Engineer: The target is an H-type lectin domain-containing protein from Pseudomonadota, possibly just one domain of it, and the binder is a 76-residue minibinder.

Target: MEKKIGDSDFPMMVYGSIDKNGRITSGSNFSCHRESNGTYRIVFSLPFSEAPAVVGSQTNFGSMGESTLDQITFPFVYKDSCTVLTGGSSGSAEDRSFSFIALGPMGR

Starting binder: SDVRIERRDGITRVEFRFDERGRTVPVTLYLNAGQYRKLRRAFATGAALLRRFARENPDRPEIAAQLAAAERVLAS

Here is the predicted structure of the unmutated complex.
């Protein structure tokens, strides 16, 4: 109790949505920027104590016309940040909107 | 917070509507079976800590909201 009062092991859920230009459309406790075509970096405002679990999907602005083969991946996940790759149905890098959730224990 | 879960064609649609200081923050995920299992594992791992911190911090409604979301996913 007294060792970790308030924030060091507090589980944190960081969540939000990002448009294809890397701008945040919903959510807080993170920043985001587009690094290159189909690549984004999310920086958590408070780091986790270990790399979080990150789950997400391309939203494609709610379009039913977009392919379910469009994939999102998180190839690098760290305590304080993660890399997001978005792509089209061919597997090529493409700018896409997406939503995500990161969950893990709070940092010290 | 509210969580709606629908399944069709092998894809699970999970819609979270988180409340942050009177503002609704929507997050919608379209997950295949493996991704949904990863979400459930993440929420299961964090649930015990969330329950403890919610009990110790009753004046922080975001903790209770996160716990409720995790419990809804785990119940589905």
């Amino acid at each position: 109790m007294e060792k970790k009062i308030g924030d060091s092991d507090f589980p944190m859920m960081v969540y939000g949505s990002i448009d294809k230009n890397g701008r945040i459309t919903s959510g807080s406790n993170f920043s985001c920027h587009r690094e290159s075509n189909g690549t984004y970096r999310i920086v958590f405002s408070l780091p986790f104590s270990e790399a979080p679990a990150v789950v997400g999907s391309q939203t494609n602005f709610g379009s039913m016309g977009e392919s379910t083969l469009d994939q999102i991946t998180f190839p690098f996940v760290y305590k304080d940040s993660c890399t997001v790759l978005t792509g089209g149905s061919s597997g090529s890098a493409e700018d896409r909107s997406f939503s995500f959730i990161a969950l893990g224990p709070m940092g010290r | 917070s509210d969580v709606r879960i629908e399944r069709r064609d092998g894809i699970t649609r999970v819609e979270f509507r988180f409340d942050e200081r009177g503002r609704t923050v929507p997050v919608t995920l379209y997950l295949n079976a493996g991704q949904y299992r990863k979400l459930r594992r993440a929420f299961a791992t964090g649930a015990a800590l969330l329950r403890r911190f919610a009990r110790e911090n009753p004046d922080r409604p975001e903790i209770a909201a996160q716990l409720a979301a995790a419990e809804r996913v785990l119940a589905s």

Where do they meet?

Analyst: Mostly on the target's strands. Binder strands 2 and 3 lie against target Y15, S57 and I101, while the helices cover target F10, P11, M13, V55 and L103. Every structure and every gain, loss or tie here is a computational estimate, with nothing measured. Each mutant is built on and compared with the template, the best design so far.

Engineer: Binder F16 rests on target I101, V27 on Y15 and I101, and E20 hydrogen-bonds to Y15 and S28. Does F16->Y + E20->I + V27->M push predicted affinity up or down?

Analyst: Far down, with no reliable pose. Isoleucine cannot make the glutamate's hydrogen bonds, but any of these mutations could be responsible.

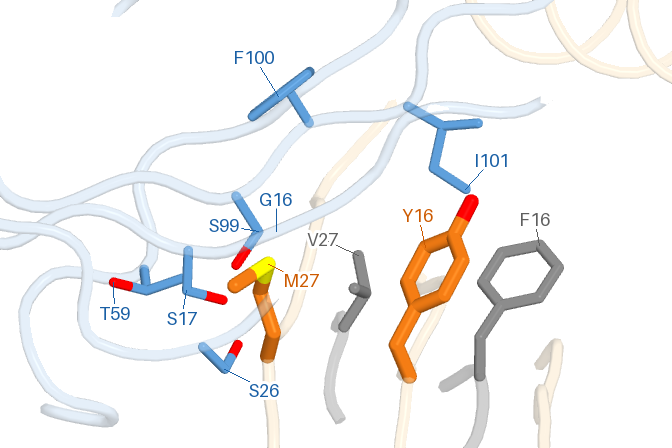
V27->M and F16->Y laid onto the template's pose near target S99 and I101, with old side chains gray, new ones orange and target residues blue. In every panel, a dashed line is a polar contact in that particular model; some don't hold up in repeat predictions, and the text doesn't count them.

Engineer: In helix 1, L50 touches target P11 and F53 touches F10. Summarise the predicted consequence of changing both along with E20, as E20->I + L50->F + F53->P.

Analyst: Greatly reduced binding, and again no trustworthy pose. Proline may disrupt the helix, though its effect isn't isolated.

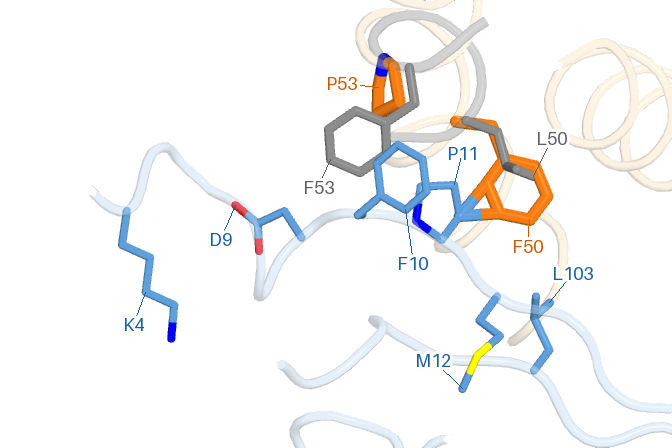
F53->P and L50->F beside target F10 and P11.

Engineer: Helix 1 also sets A42 against target L103. Is F16->L + E20->T + A42->N likely to strengthen binding?

Analyst: No, it probably weakens it greatly, and the complex cannot be placed with confidence. Asparagine may suit that nonpolar neighbor poorly, but E20 is also replaced in every mutant so far.

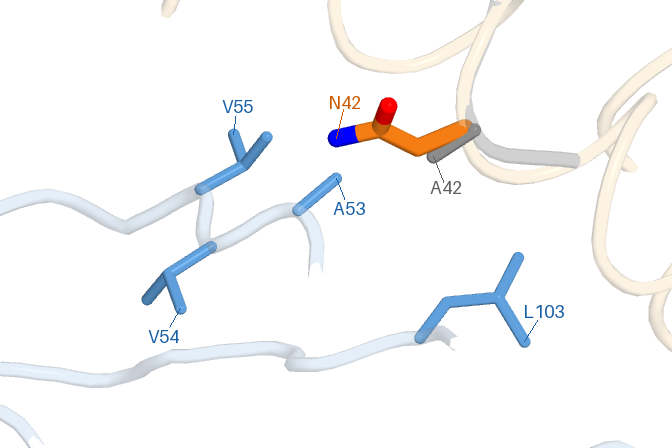
A42->N laid onto the template's pose near target V55 and L103.

Engineer: Suppose V27->M alone were introduced, where valine meets target Y15 and I101. What would happen?

Analyst: Binding would probably weaken. Methionine keeps those neighbors and reaches target G16 and S99, but the pose shifts, and binder V25, L29 and F43 come off target Y15, I101 and M13, respectively. The long side chain seems to fit at its neighbors' expense.

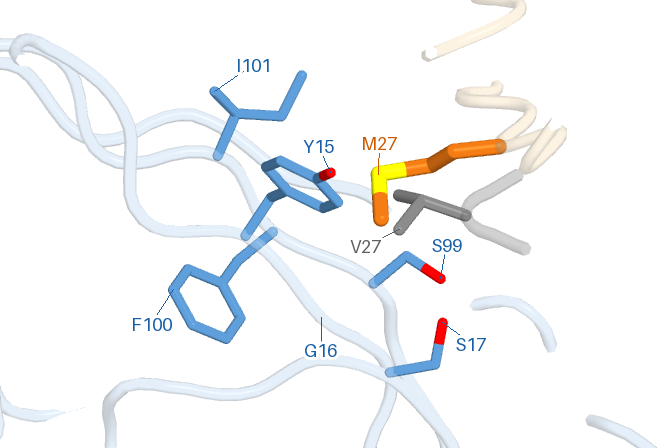
V27->M among target Y15, G16, S99 and I101.

Engineer: Binder F18 lies on target M13 and Y15, L49 on P11, and F53 on F10. Does F18->Q + L49->F + F53->Y weaken or strengthen the modelled association?

Analyst: Weakens it. Q18 keeps target Y15 but trades M13 for G27, and neither new ring stays on the target. The pose shifts and E20's hydrogen bonds go. Lost nonpolar packing is a plausible cause.

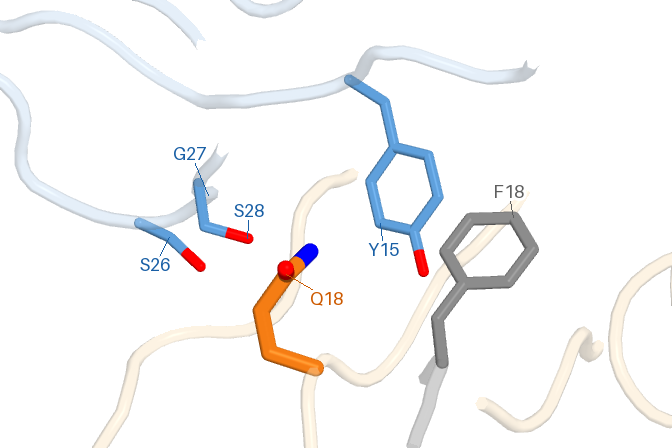
F18->Q near target Y15 and G27, with the old binder laid onto the new pose.

Engineer: Binder D19 has no lasting contact, V27 meets target Y15 and I101, and F43 meets M13 and L103. Which way does D19->M + V27->I + F43->Y move predicted affinity?

Analyst: Up by a wide margin, so this becomes the template. I27 adds target G16, Y43 keeps the old ring's partners, and M19 grazes Y15. In the shifted pose, binder Q35 hydrogen-bonds to target G56's backbone. Isoleucine, branched like valine, may fill the space more neatly than methionine, but the credit belongs to the whole set.

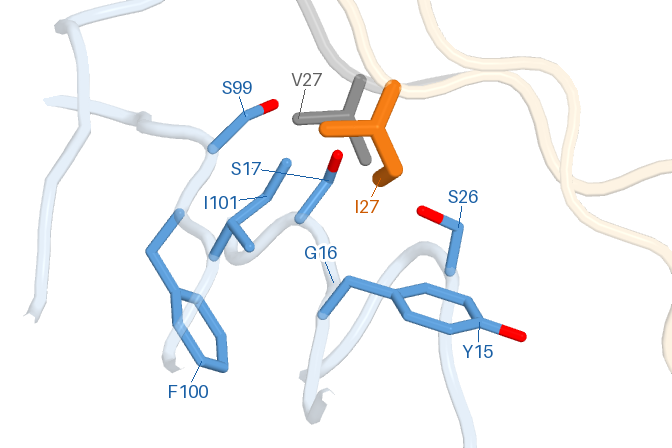
V27->I beside target Y15, G16 and I101.

Engineer: F18 now covers target M13, Y15 and I101, while binder I11 and R21 have no regular partner. What is predicted for I11->E + F18->I + R21->L?

Analyst: Sharply reduced binding. I18 retains only target Y15, E20 loses its hydrogen bonds, and the other new residues stay off the target. Isoleucine probably cannot span what the ring did, though it isn't tested alone.

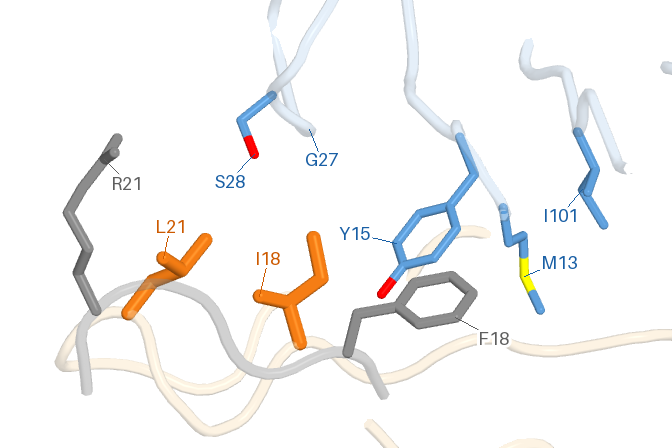
F18->I and R21->L near target M13, Y15 and I101.

Engineer: A69, in helix 2, doesn't hold on to the target. Is A69->L likely to strengthen binding?

Analyst: Yes, likely, and it joins the template. Leucine reaches target M13, while binder L39 settles on target V55 and I63 on F10, although I27 leaves I101. The longer nonpolar side chain presumably closes a gap.

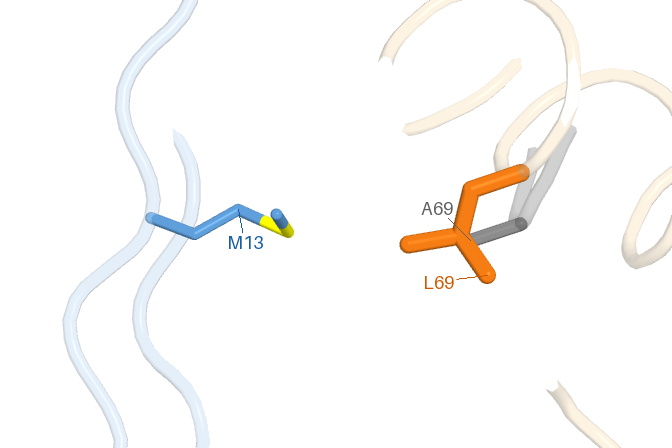
A69->L beside target M13.

Engineer: E62, in the same helix, also lacks a stable contact. What would E62->D do to binding?

Analyst: Probably very little, so the template stays. Aspartate keeps the charge and likewise stays clear of the target.

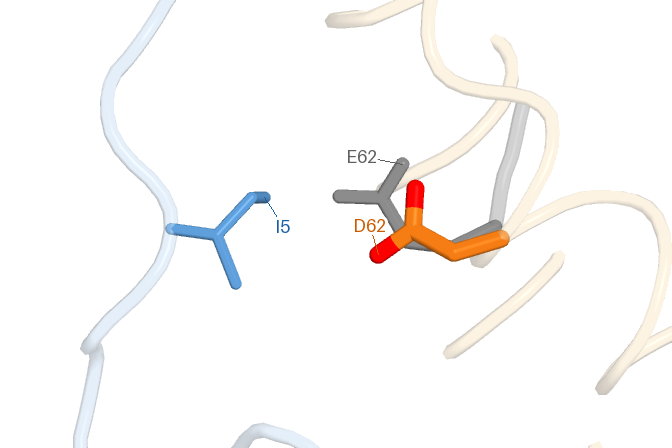
E62->D with target I5.

Engineer: Binder V25 sits on target Y15, L39 on V55, and E56 on nothing consistently. Does V25->Q + L39->M + E56->Y weaken or strengthen the predicted association?

Analyst: Weakens it. M39 keeps target V55 and Y56 finds target I5, but Q25 only brushes Y15, S26 and G27. Looser, more polar cover over the tyrosine may outweigh the added contact.

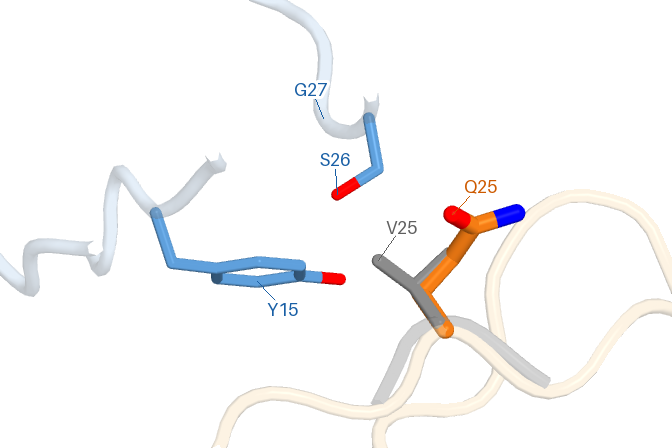
V25->Q near target Y15, S26 and G27.

Engineer: Binder F16 touches target I101, L31 touches V55 and G56, and F53 touches F10 and P11. Does F16->Y + L31->P + F53->I raise or lower expected affinity?

Analyst: Lowers it greatly. Y16 adds target M13, but P31 loses G56 and I53 disengages. The pose shifts and binder Q35's hydrogen bond disappears. Proline could distort strand 3 right beside Y30, whose backbone bonds to target S57, though the other mutations may contribute.

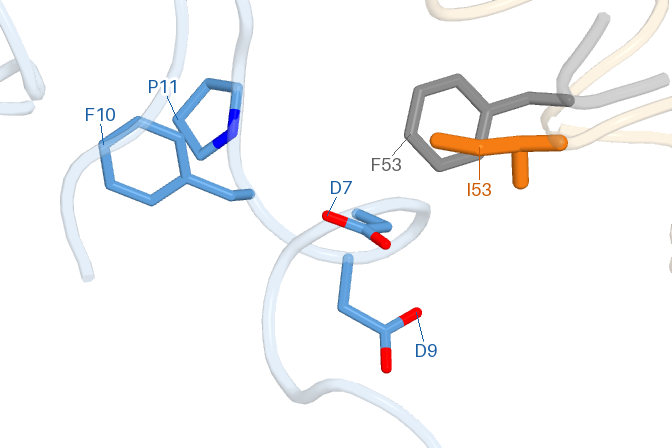
F53->I near target F10 and P11.

Engineer: A48, in helix 1, has no regular target partner. What is the predicted consequence of A48->V?

Analyst: Essentially unaltered binding, and it isn't kept. Valine doesn't engage the target either, so the added bulk apparently has nothing to fill.

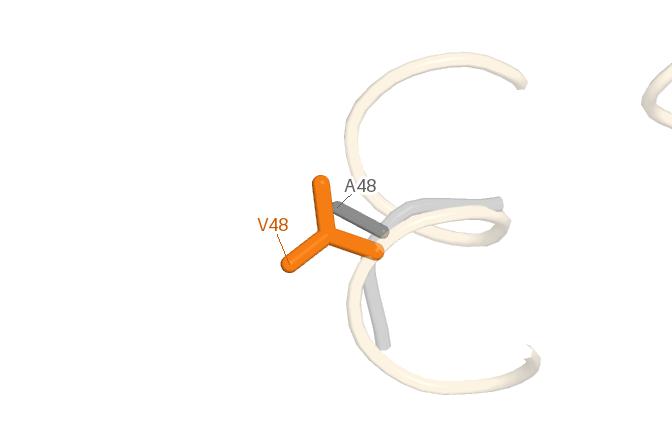
A48->V, with no target residue close enough to be drawn.

Engineer: G46, on that same helix, just skims target P11. Is G46->F likely to strengthen binding?

Analyst: Yes, likely, giving a new template. The ring nestles among target P11, M12, M13, L103 and G104. Binder Y43 gains target I101, L49 gains P105 and F53 gains D9, although Q35 lets go of V55 and G56. Phenylalanine appears to fill a largely nonpolar hollow that glycine leaves empty.

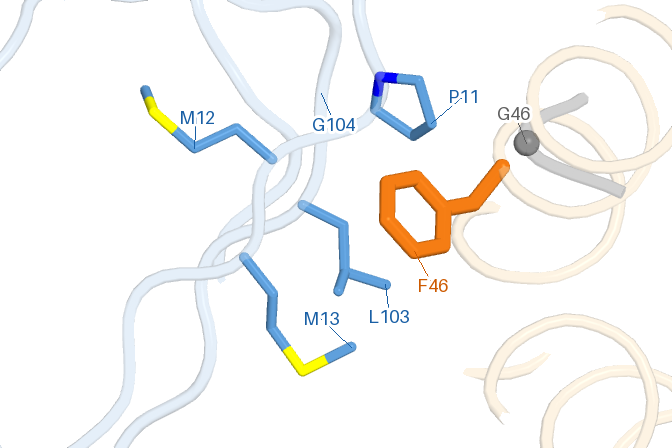
G46->F among target P11, M12, M13, L103 and G104.

Engineer: Binder K38 leans on target V55 and hydrogen-bonds to the backbone of V54. Suppose it becomes threonine, K38->T?

Analyst: Probably little change in binding, and the template keeps lysine. Threonine retains target V55 without the hydrogen bond, suggesting that bond adds little.

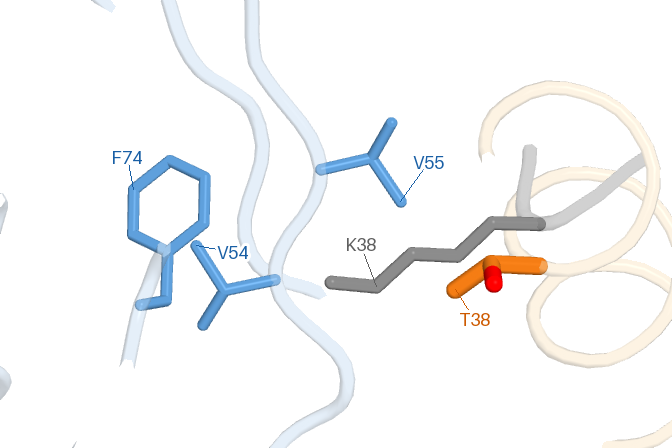
K38->T beside target V54 and V55.

Engineer: Binder I27 meets target Y15 and G16, L29 meets G56 and S99, and Q66 grazes M13. Does I27->A + L29->V + Q66->L weaken or strengthen the modelled association?

Analyst: Weakens it severely, leaving no dependable pose. Shrinking both strand 3 side chains may hollow out the interface, though Q66->L can't be excluded.

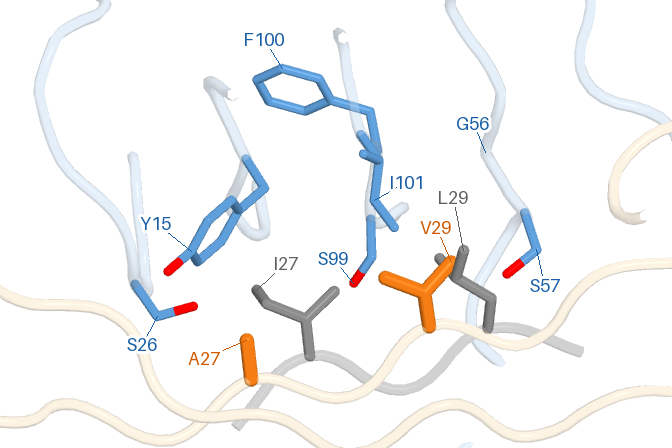
L29->V and I27->A near target Y15, G56 and S99.

Engineer: E20 still touches target Y15 and bonds to it and S28. Does reversing the charge with E20->K push predicted affinity up or down?

Analyst: Neither direction, it seems, so E20 stays. Lysine loses target Y15 but still bonds to S28, and helix 2 picks up target M1. Negative charge thus looks unnecessary. A long polar side chain may suffice, since the isoleucine and threonine mutants fare badly, but those carry other mutations.

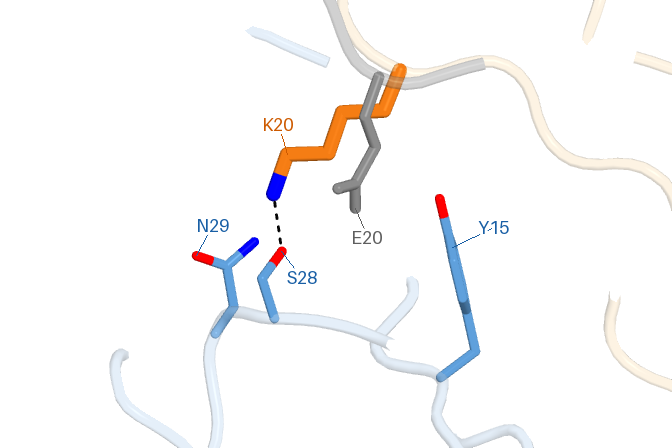
E20->K near target Y15 and S28.

Engineer: Binder F53 now lies against target D9, F10 and P11. What is predicted for F53->Q?

Analyst: Much the same binding, so it isn't adopted. Glutamine keeps target F10 and P11 and hydrogen-bonds to D9's backbone, perhaps compensating for the ring. On this template, the position doesn't appear to need an aromatic.

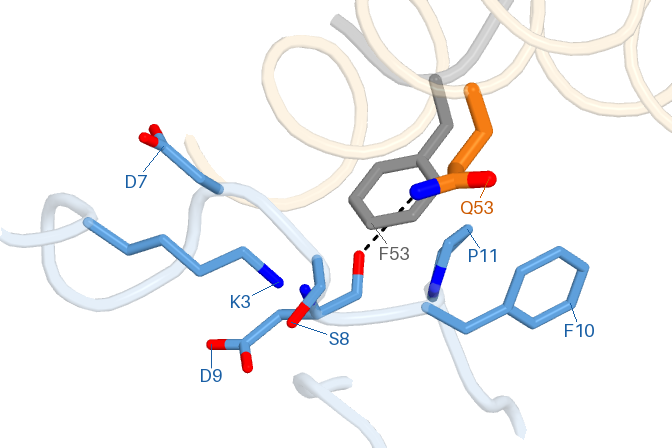
F53->Q beside target D9, F10 and P11.

Engineer: Which design comes out best overall?

Analyst: The one carrying D19->M + V27->I + F43->Y + G46->F + A69->L. It is predicted to bind far better than the start, with a confidently modelled interface.

Final binder: SDVRIERRDGITRVEFRFMERGRTVPITLYLNAGQYRKLRRAYATFAALLRRFARENPDRPEIAAQLALAERVLAS

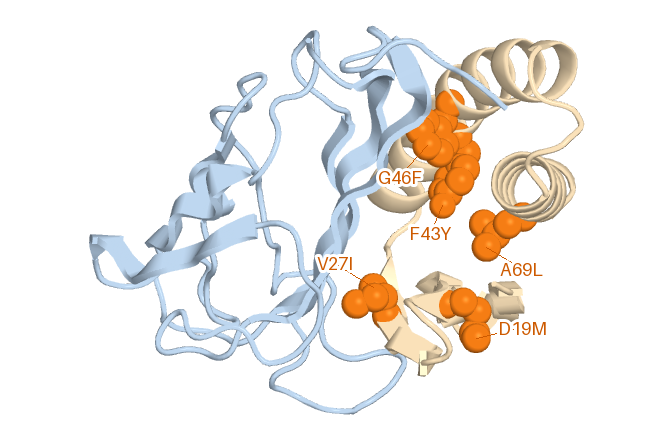
The whole final complex, with the target pale blue, the binder pale orange and side chains that differ from the start as orange spheres.

Engineer: So what does this target want from a binder?

Analyst: The predictions favor close nonpolar cover. On the binder's strands, that means aromatic F16 and F18 over target I101, with F18 also spanning M13 and Y15, branched V25 and I27 on Y15, and L29 by G56 and S99. Binder Y30's backbone bonds to target S57, and a long polar residue at 20 reaches target S28.

On the helices, they favor a ring at 46 between target P11 and L103, and leucine at 69, though its contact with M13 doesn't persist in the final model. Binder L39 covers target V55, Y43 covers I101 and L103, and L49 and L50 cover P11. Position 38 tolerates threonine and 53 glutamine, while the small changes at 48 and 62 offer nothing.

They disfavor methionine at 27. Less certainly, because those mutations come in groups, they argue against shrinking 18, 27 or 29, putting glutamine at 25, and placing proline in strand 3 or helix 1.